Q: The target is the bacterial bifunctional (p)ppGpp synthetase/guanosine-3',5'-bis(diphosphate) 3'-pyrophosphohydrolase.

Target sequence: MSTLEKALALAARYHEGQVDRSGQPYILHPLRLMMQLDDPSHQMIALLHDVVEDTPITLKDLEREGFSESVLSVVDLLTHRAEDSYEDYIARLKPNRVARKIKLLDLIDNMDVRRLDHVPDERDWARMQRYQRAWATLNDLPSV

Starting minibinder: MTPVEQLVALLRFEADDEEEFEEFEAEVRAEVAAEGLADGDDEETERRKIRILIRILREFFRRR

Folding the sequences together gives this model.
Amino acid sequence: MSTLEKALALAARYHEGQVDRSGQPYILHPLRLMMQLDDPSHQMIALLHDVVEDTPITLKDLEREGFSESVLSVVDLLTHRAEDSYEDYIARLKPNRVARKIKLLDLIDNMDVRRLDHVPDERDWARMQRYQRAWATLNDLPSV
Amino acid sequence: MTPVEQLVALLRFEADDEEEFEEFEAEVRAEVAAEGLADGDDEETERRKIRILIRILREFFRRR
Repeated sequence: MSTLEKALALAARYHEGQVDRSGQPYILHPLRLMMQLDDPSHQMIALLHDVVEDTPITLKDLEREGFSESVLSVVDLLTHRAEDSYEDYIARLKPNRVARKIKLLDLIDNMDVRRLDHVPDERDWARMQRYQRAWATLNDLPSV
Repeated sequence: MTPVEQLVALLRFEADDEEEFEEFEAEVRAEVAAEGLADGDDEETERRKIRILIRILREFFRRR
């Protein structure tokens, strides 16, 4: 209970001032994912899943805040690092059921064109193709 | 502004319209007041306000 509340407060602080591609506060993305989950540890992971990727905060910083190894190991799997291709990153997280579940929600939220403030351009569609391929991989759908 | 107040303000962008946001804001305020938390700003009080916020968030946006 208190750990979920802490995760929300910290995520809001760490993402402060960040906006999505439509100019909305970035914190709304992890909040939408959290609201679709029921397990408190999954909810904490969703709230924190982009913190290491998109802010200066490290996994060690989060450990010092008291998040468990089980939570942080999944946050680590969900963190895409520059040395990995996007495809290798997806392949690495796929065997972990919690990471897979949360990444599927993440991909669906990122592909939601209803939240775009413009008609999708070529860059938007290229990004959508990458997300759709990842979604298909995580659902065991055959590629072309 | 407190962490809870900041989060509530940001949720205006998630609401479908101003009326929906005002209903959400009013419900959070009413529940905070009902638990006697309106005037407190210590760490435990803030944690309890965030717990109220999380519960109402899930109820409110699940209706969508």

A: Every structure and every effect on binding here is a computed prediction, not a measurement.

Q: Tighter or looser binding after changing the binder's phenylalanine 13 to methionine and isoleucine 54 to tyrosine?

A: Far looser, as predicted. Originally, Phe13 in the first helix rests on target Gln24, Pro25 and Leu28, and Ile54 in the third meets target Leu4, Glu5 and Leu8. The variant cannot be placed reliably, so the start remains the current lead.

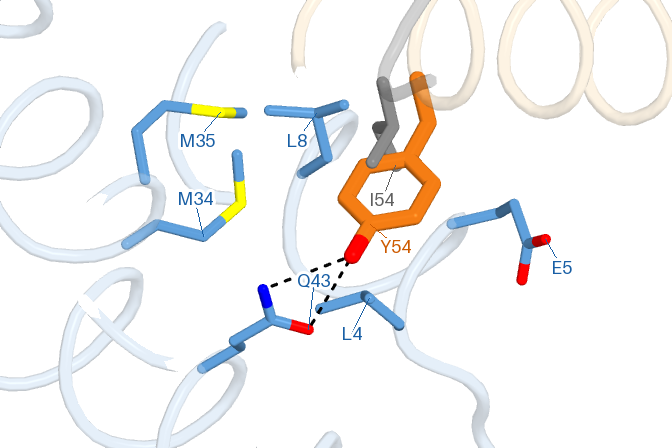
Isoleucine 54 to tyrosine, with the old side chain gray, the new one orange and target residues, including Leu4, Glu5 and Leu8, blue. These views use one predicted model apiece and draw its polar contacts as dashes; the text follows the consensus of the predictions, so the two can differ.

Q: True or false: phenylalanine 13 to alanine with isoleucine 54 to leucine changes binding very little.

A: False; predicted binding deteriorates sharply, again with no dependable placement. Alanine removes the ring and leucine branches differently from isoleucine, but their effects cannot be separated.

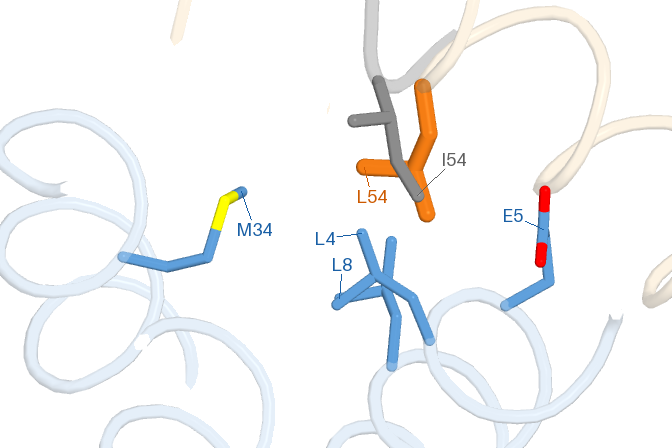
Isoleucine 54 to leucine, near target Leu4, Glu5, Leu8 and Met34.

Q: Does aspartate 16 to glutamate with arginine 47 to leucine strengthen binding?

A: Yes, much stronger binding is predicted. Binder loop residue 16 makes no lasting contact either way. Arg47 lay against target Glu5, while Leu47 also reaches Lys6, perhaps suiting the hydrocarbon stems of both without bringing positive charge near the lysine. Although binder Arg58 loses a hydrogen bond to the target backbone, this design becomes the current lead.

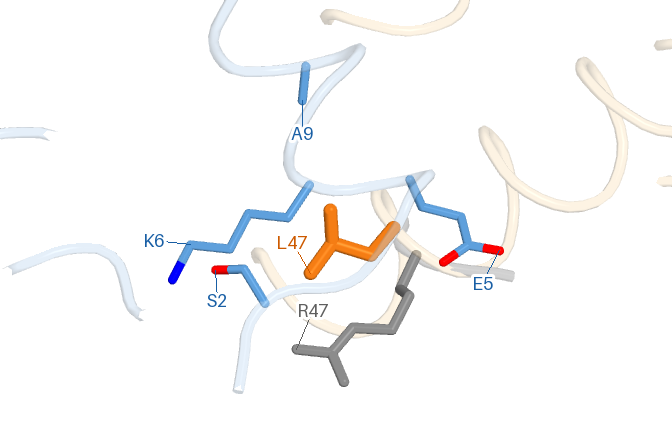
Arginine 47 to leucine, near target Glu5 and Lys6.

Q: How does leucine 47 to isoleucine with isoleucine 50 to tyrosine compare with the current lead in affinity?

A: It matches closely in the predictions, and is not kept. Ile47 still meets target Glu5 and Lys6, and Tyr50 retains target Glu5, Leu8 and Ala9, suggesting room for a ring. Binder Arg62 gains a salt bridge to target Asp38, with no net benefit.

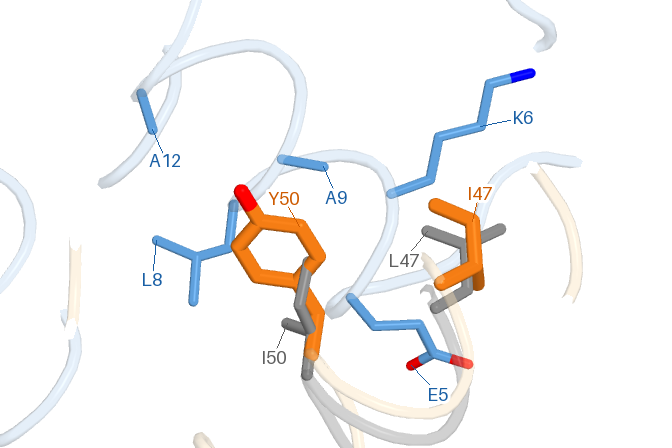
Leucine 47 to isoleucine and isoleucine 50 to tyrosine, near target Glu5, Lys6, Leu8 and Ala9.

Q: Verdict on leucine 57 to tyrosine?

A: Detrimental to modelled binding. Tyr57 keeps leucine's contacts with target Leu31 and Met35 and adds Met34, but binder Phe61 loses its hold on Met35. The larger, more polar ring may fit this greasy patch poorly.

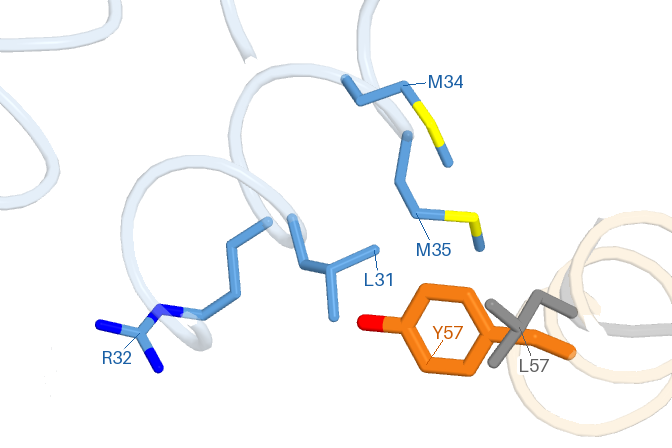
Leucine 57 to tyrosine, near target Leu31, Met34 and Met35.

Q: Is phenylalanine 13 to tyrosine with isoleucine 54 to methionine neutral for binding?

A: No, it is predicted to be strongly detrimental. Both positions keep their target partners, so the contacts explain little, though binder Glu14 stops packing against target Arg32. Flexible methionine might fill the space by target Leu4, Leu8 and Met34 less snugly than isoleucine.

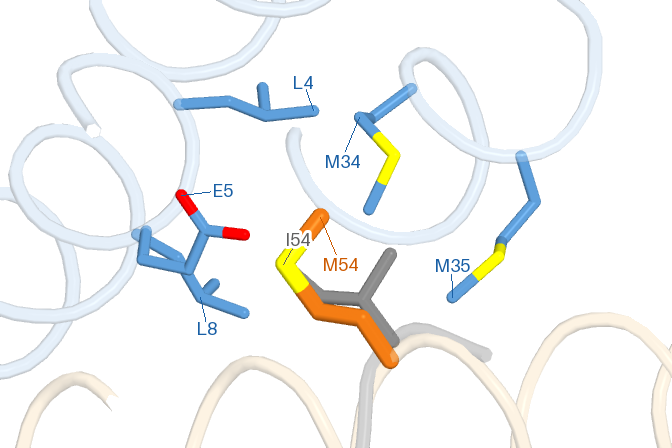
Isoleucine 54 to methionine, near target Leu4, Leu8 and Met34.

Q: Tighter or looser after leucine 11 to phenylalanine and isoleucine 50 to arginine?

A: Much looser, by prediction, with no trustworthy bound arrangement. Leu11 touched target Leu31, and Ile50 covered target Glu5, Leu8 and Ala9. Extra bulk at the first site or charge at the second could be responsible.

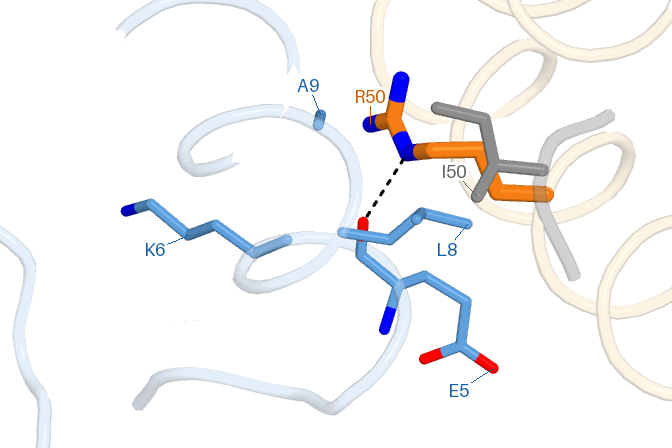
Isoleucine 50 to arginine, near target Glu5, Leu8 and Ala9.

Q: True or false: phenylalanine 13 to alanine with phenylalanine 61 to lysine makes little difference.

A: False; computed binding deteriorates greatly. Ala13 lets go of target Gln24, Pro25 and Leu28. Lys61 trades packing on target Met35 for a hydrogen bond to its backbone and a salt bridge to target Asp38. The binder shifts, and the new polar links apparently fail to compensate.

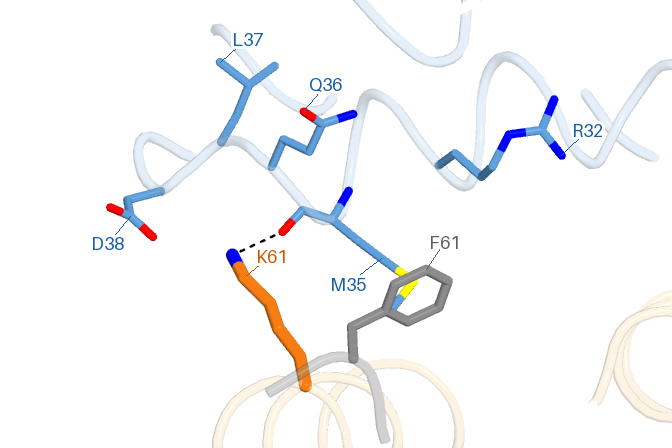
Phenylalanine 61 to lysine, near target Met35 and Asp38.

Q: Does leucine 47 to lysine bring stronger binding?

A: No, predicted binding weakens severely. Leu47 sat against target Glu5 and Lys6, whereas lysine only grazes Thr3 and Glu5. This lone replacement suggests that nonpolar packing matters more here than offering the glutamate a positive charge.

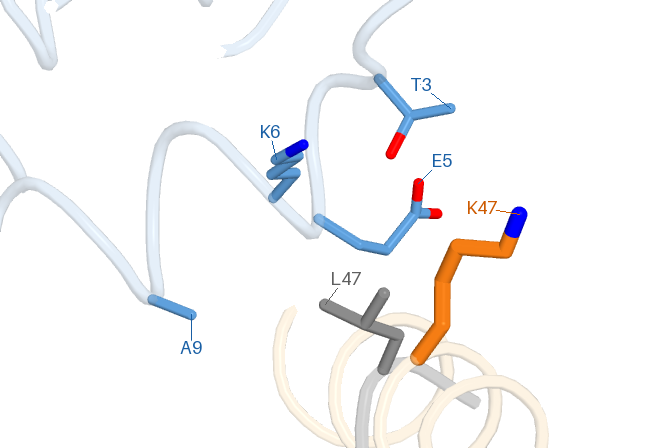
Leucine 47 to lysine, near target Thr3, Glu5 and Lys6.

Q: How does glutamate 14 to serine with valine 32 to phenylalanine compare with the current lead?

A: It falls far short in expected affinity. Glu14 formed a salt bridge with target Arg32, while the short serine merely brushes target Leu28. Losing that pair is a plausible cause, although binder residue 32, away from the interface in the second helix, could affect the fold.

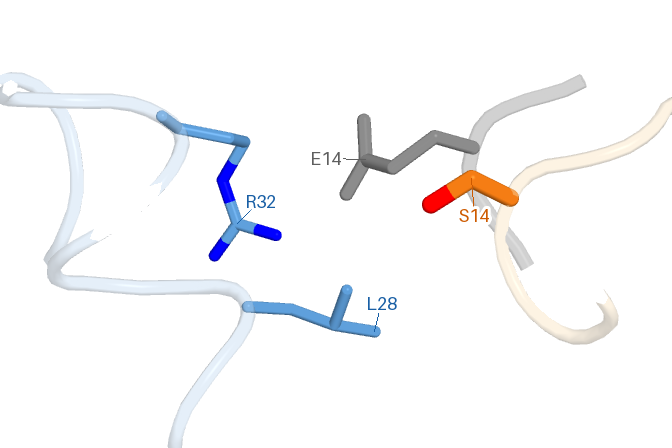
Glutamate 14 to serine, near target Leu28 and Arg32.

Q: Verdict on leucine 10 to alanine with phenylalanine 13 to alanine?

A: Beneficial, the predictions say. Ala10 meets target Leu28 as well as leucine's partner Pro25, while Ala13 only skims target Gln24 and Pro25. Binder Pro3, Gln6 and Leu11 gain contacts with target Ala9, Glu16 and Leu28, respectively. Smaller side chains may let the first helix settle closer. Both replacements join the current lead.

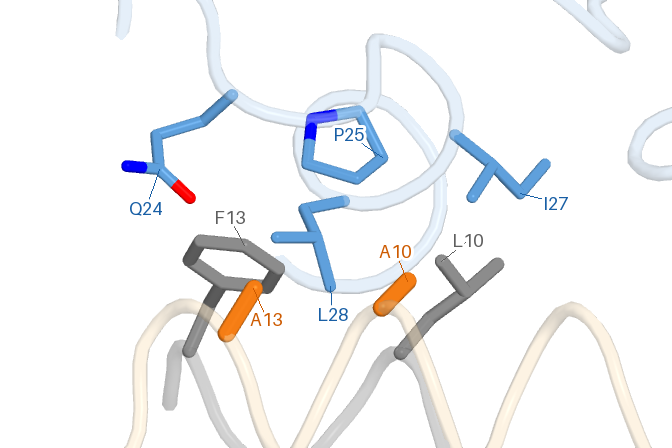
Leucine 10 to alanine and phenylalanine 13 to alanine, near target Gln24, Pro25 and Leu28.

Q: Is proline 3 to valine with leucine 57 to tyrosine a neutral change?

A: Yes, neutral as modelled, and neither is kept. Val3 adds target Arg13 to proline's contact with Ala9, while Tyr57 holds target Met35 but loses Leu31. Valine might offset a cost of tyrosine, or tyrosine might matter less in this background.

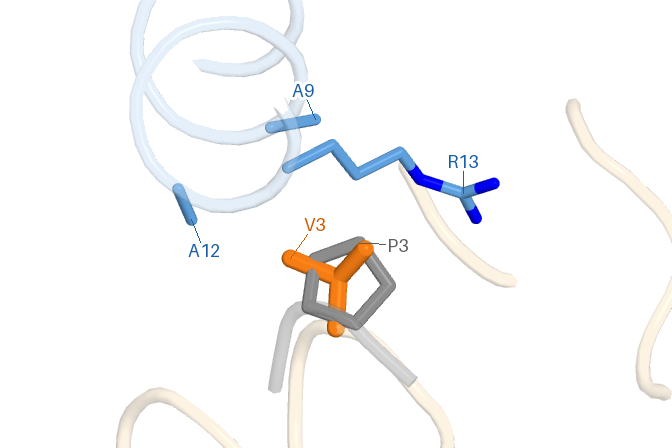
Proline 3 to valine, near target Ala9, Ala12 and Arg13.

Q: Tighter or looser after leucine 47 to phenylalanine and arginine 51 to glutamine?

A: Far looser in the prediction. Phe47 retains target Lys6 but loses Glu5, and Gln51 touches that glutamate without arginine's salt bridge. Both reduce the grip on target Glu5, so either could account for the drop.

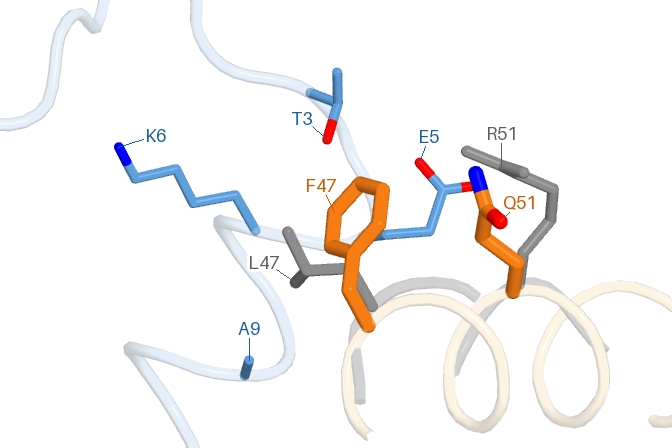
Leucine 47 to phenylalanine and arginine 51 to glutamine, near target Glu5 and Lys6.

Q: True or false: glutamate 43 to arginine with isoleucine 50 to threonine changes binding very little.

A: True, as computed, so the current lead stays. Glu43 hardly reached target Lys6; Arg43 sits near that like charge but also pairs with target Glu65. Thr50 keeps target Glu5 and Leu8 while losing Ala9. Gains and losses may cancel.

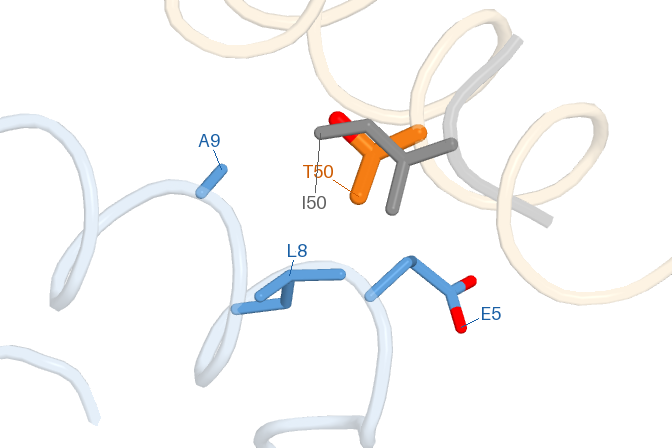
Isoleucine 50 to threonine, near target Glu5, Leu8 and Ala9.

Q: Does phenylalanine 61 to glutamine bring stronger binding?

A: Yes, stronger binding is predicted, and Gln61 enters the current lead. Both side chains lie against target Met35, so the contacts leave the gain unexplained. An uncharged polar residue may suit a partly exposed spot near the binder's end.

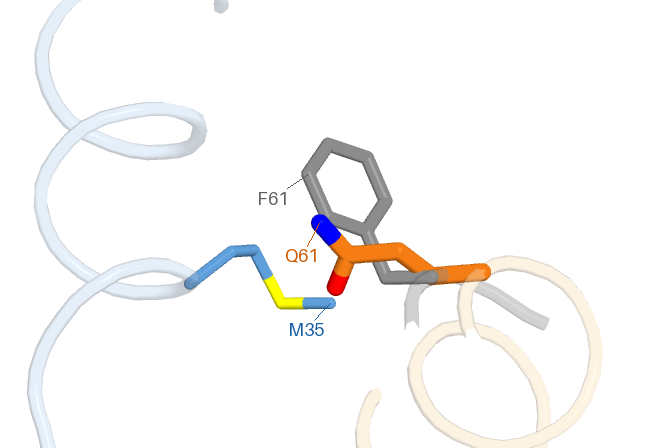
Phenylalanine 61 to glutamine, beside target Met35.

Q: How does isoleucine 50 to leucine with glutamine 61 to methionine compare in affinity?

A: It is predicted to fall short of the current lead. Leu50 keeps target Glu5 and Ala9 but loses Leu8, and Met61 makes only glancing contact with target Met35. Thinner packing at either site could explain it.

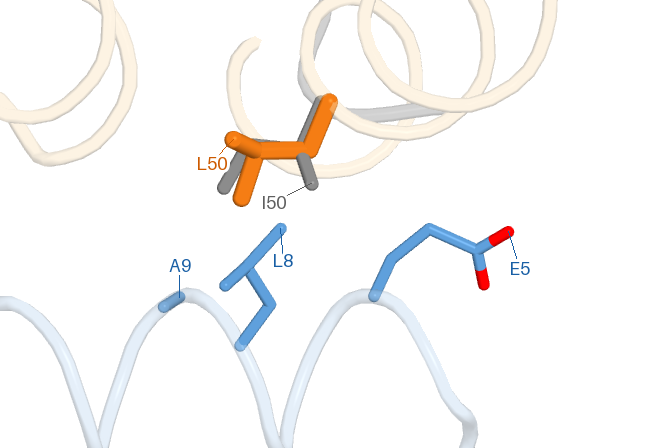
Isoleucine 50 to leucine, near target Glu5, Leu8 and Ala9.

Q: Verdict on alanine 13 to tyrosine?

A: Neutral for predicted binding, so Ala13 stays. Tyrosine adds target Gln24 to the Pro25 contact, and binder Glu14 again packs against target Arg32. With Ala10 in place, a ring at 13 seems tolerated but unnecessary.

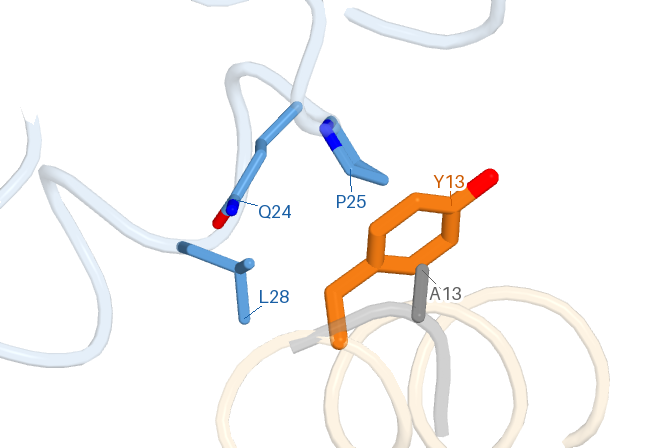
Alanine 13 to tyrosine, near target Gln24, Pro25 and Leu28.

Q: Is proline 3 to methionine with leucine 11 to tyrosine neutral?

A: No, it is detrimental as modelled. Met3 extends from target Ala9 to Ala12 and Arg13, but Tyr11 gives up leucine's contact with target Leu31 and scarcely reaches Leu28. Binder Gln6 also stops packing against target Glu16. The lost packing may outweigh the gain.

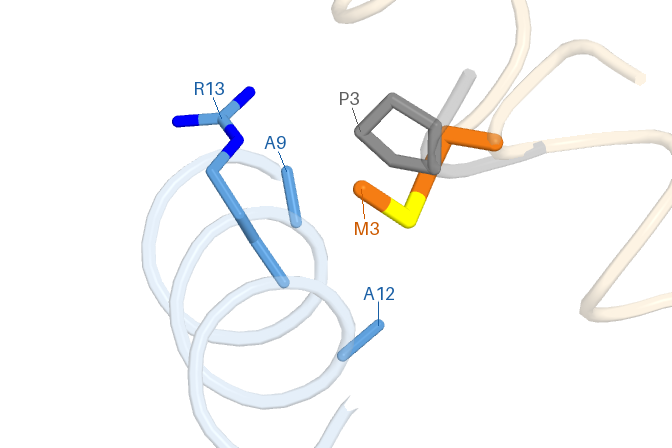
Proline 3 to methionine, near target Ala9, Ala12 and Arg13.

Q: Which design is best overall?

A: The one carrying leucine 10 to alanine, phenylalanine 13 to alanine, aspartate 16 to glutamate, arginine 47 to leucine and phenylalanine 61 to glutamine. It is predicted to bind far better than the start, with a confidently modelled interface.

Its sequence: MTPVEQLVAALRAEAEDEEEFEEFEAEVRAEVAAEGLADGDDEETELRKIRILIRILREFQRRR

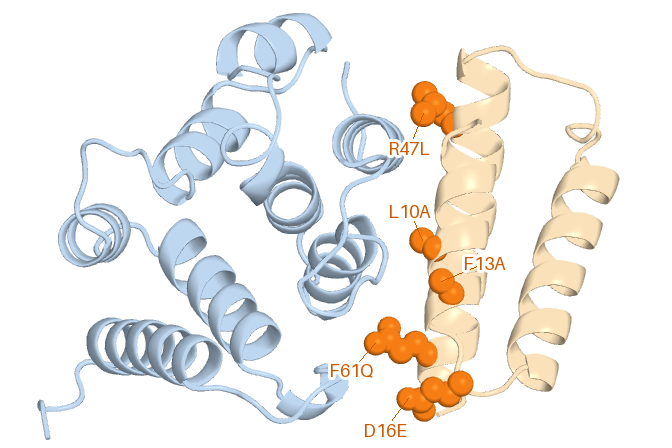
The whole final complex, with the target pale blue, the binder pale orange and side chains that differ from the start as orange spheres.

Q: What does this target want from a binder?

A: The predictions favor two helices presenting compact nonpolar side chains, flanked by salt bridges from binder Glu14 to target Arg32 and binder Arg51 to target Glu5.

On the binder's third helix, they favor leucine or possibly isoleucine at 47 against target Glu5 and Lys6, Ile54 against target Leu4 and Leu8, Leu57 against target Leu31 and Met35, and Gln61 beside that methionine. Binder position 50 seems more permissive, with tyrosine and threonine each tolerated in a paired replacement.

On the first helix, they favor Leu7 against target Leu8, Ala12 and Ile27, Leu11 against target Leu28 and Leu31, and alanines together at 10 and 13 facing target Pro25.

The clearest thing to avoid in the binder is lysine at 47, followed by tyrosine at 57. Designs that replace Ile54, put a ring at 11 or remove either salt bridge also fare worse in the predictions, though each carries a second replacement that may share the blame.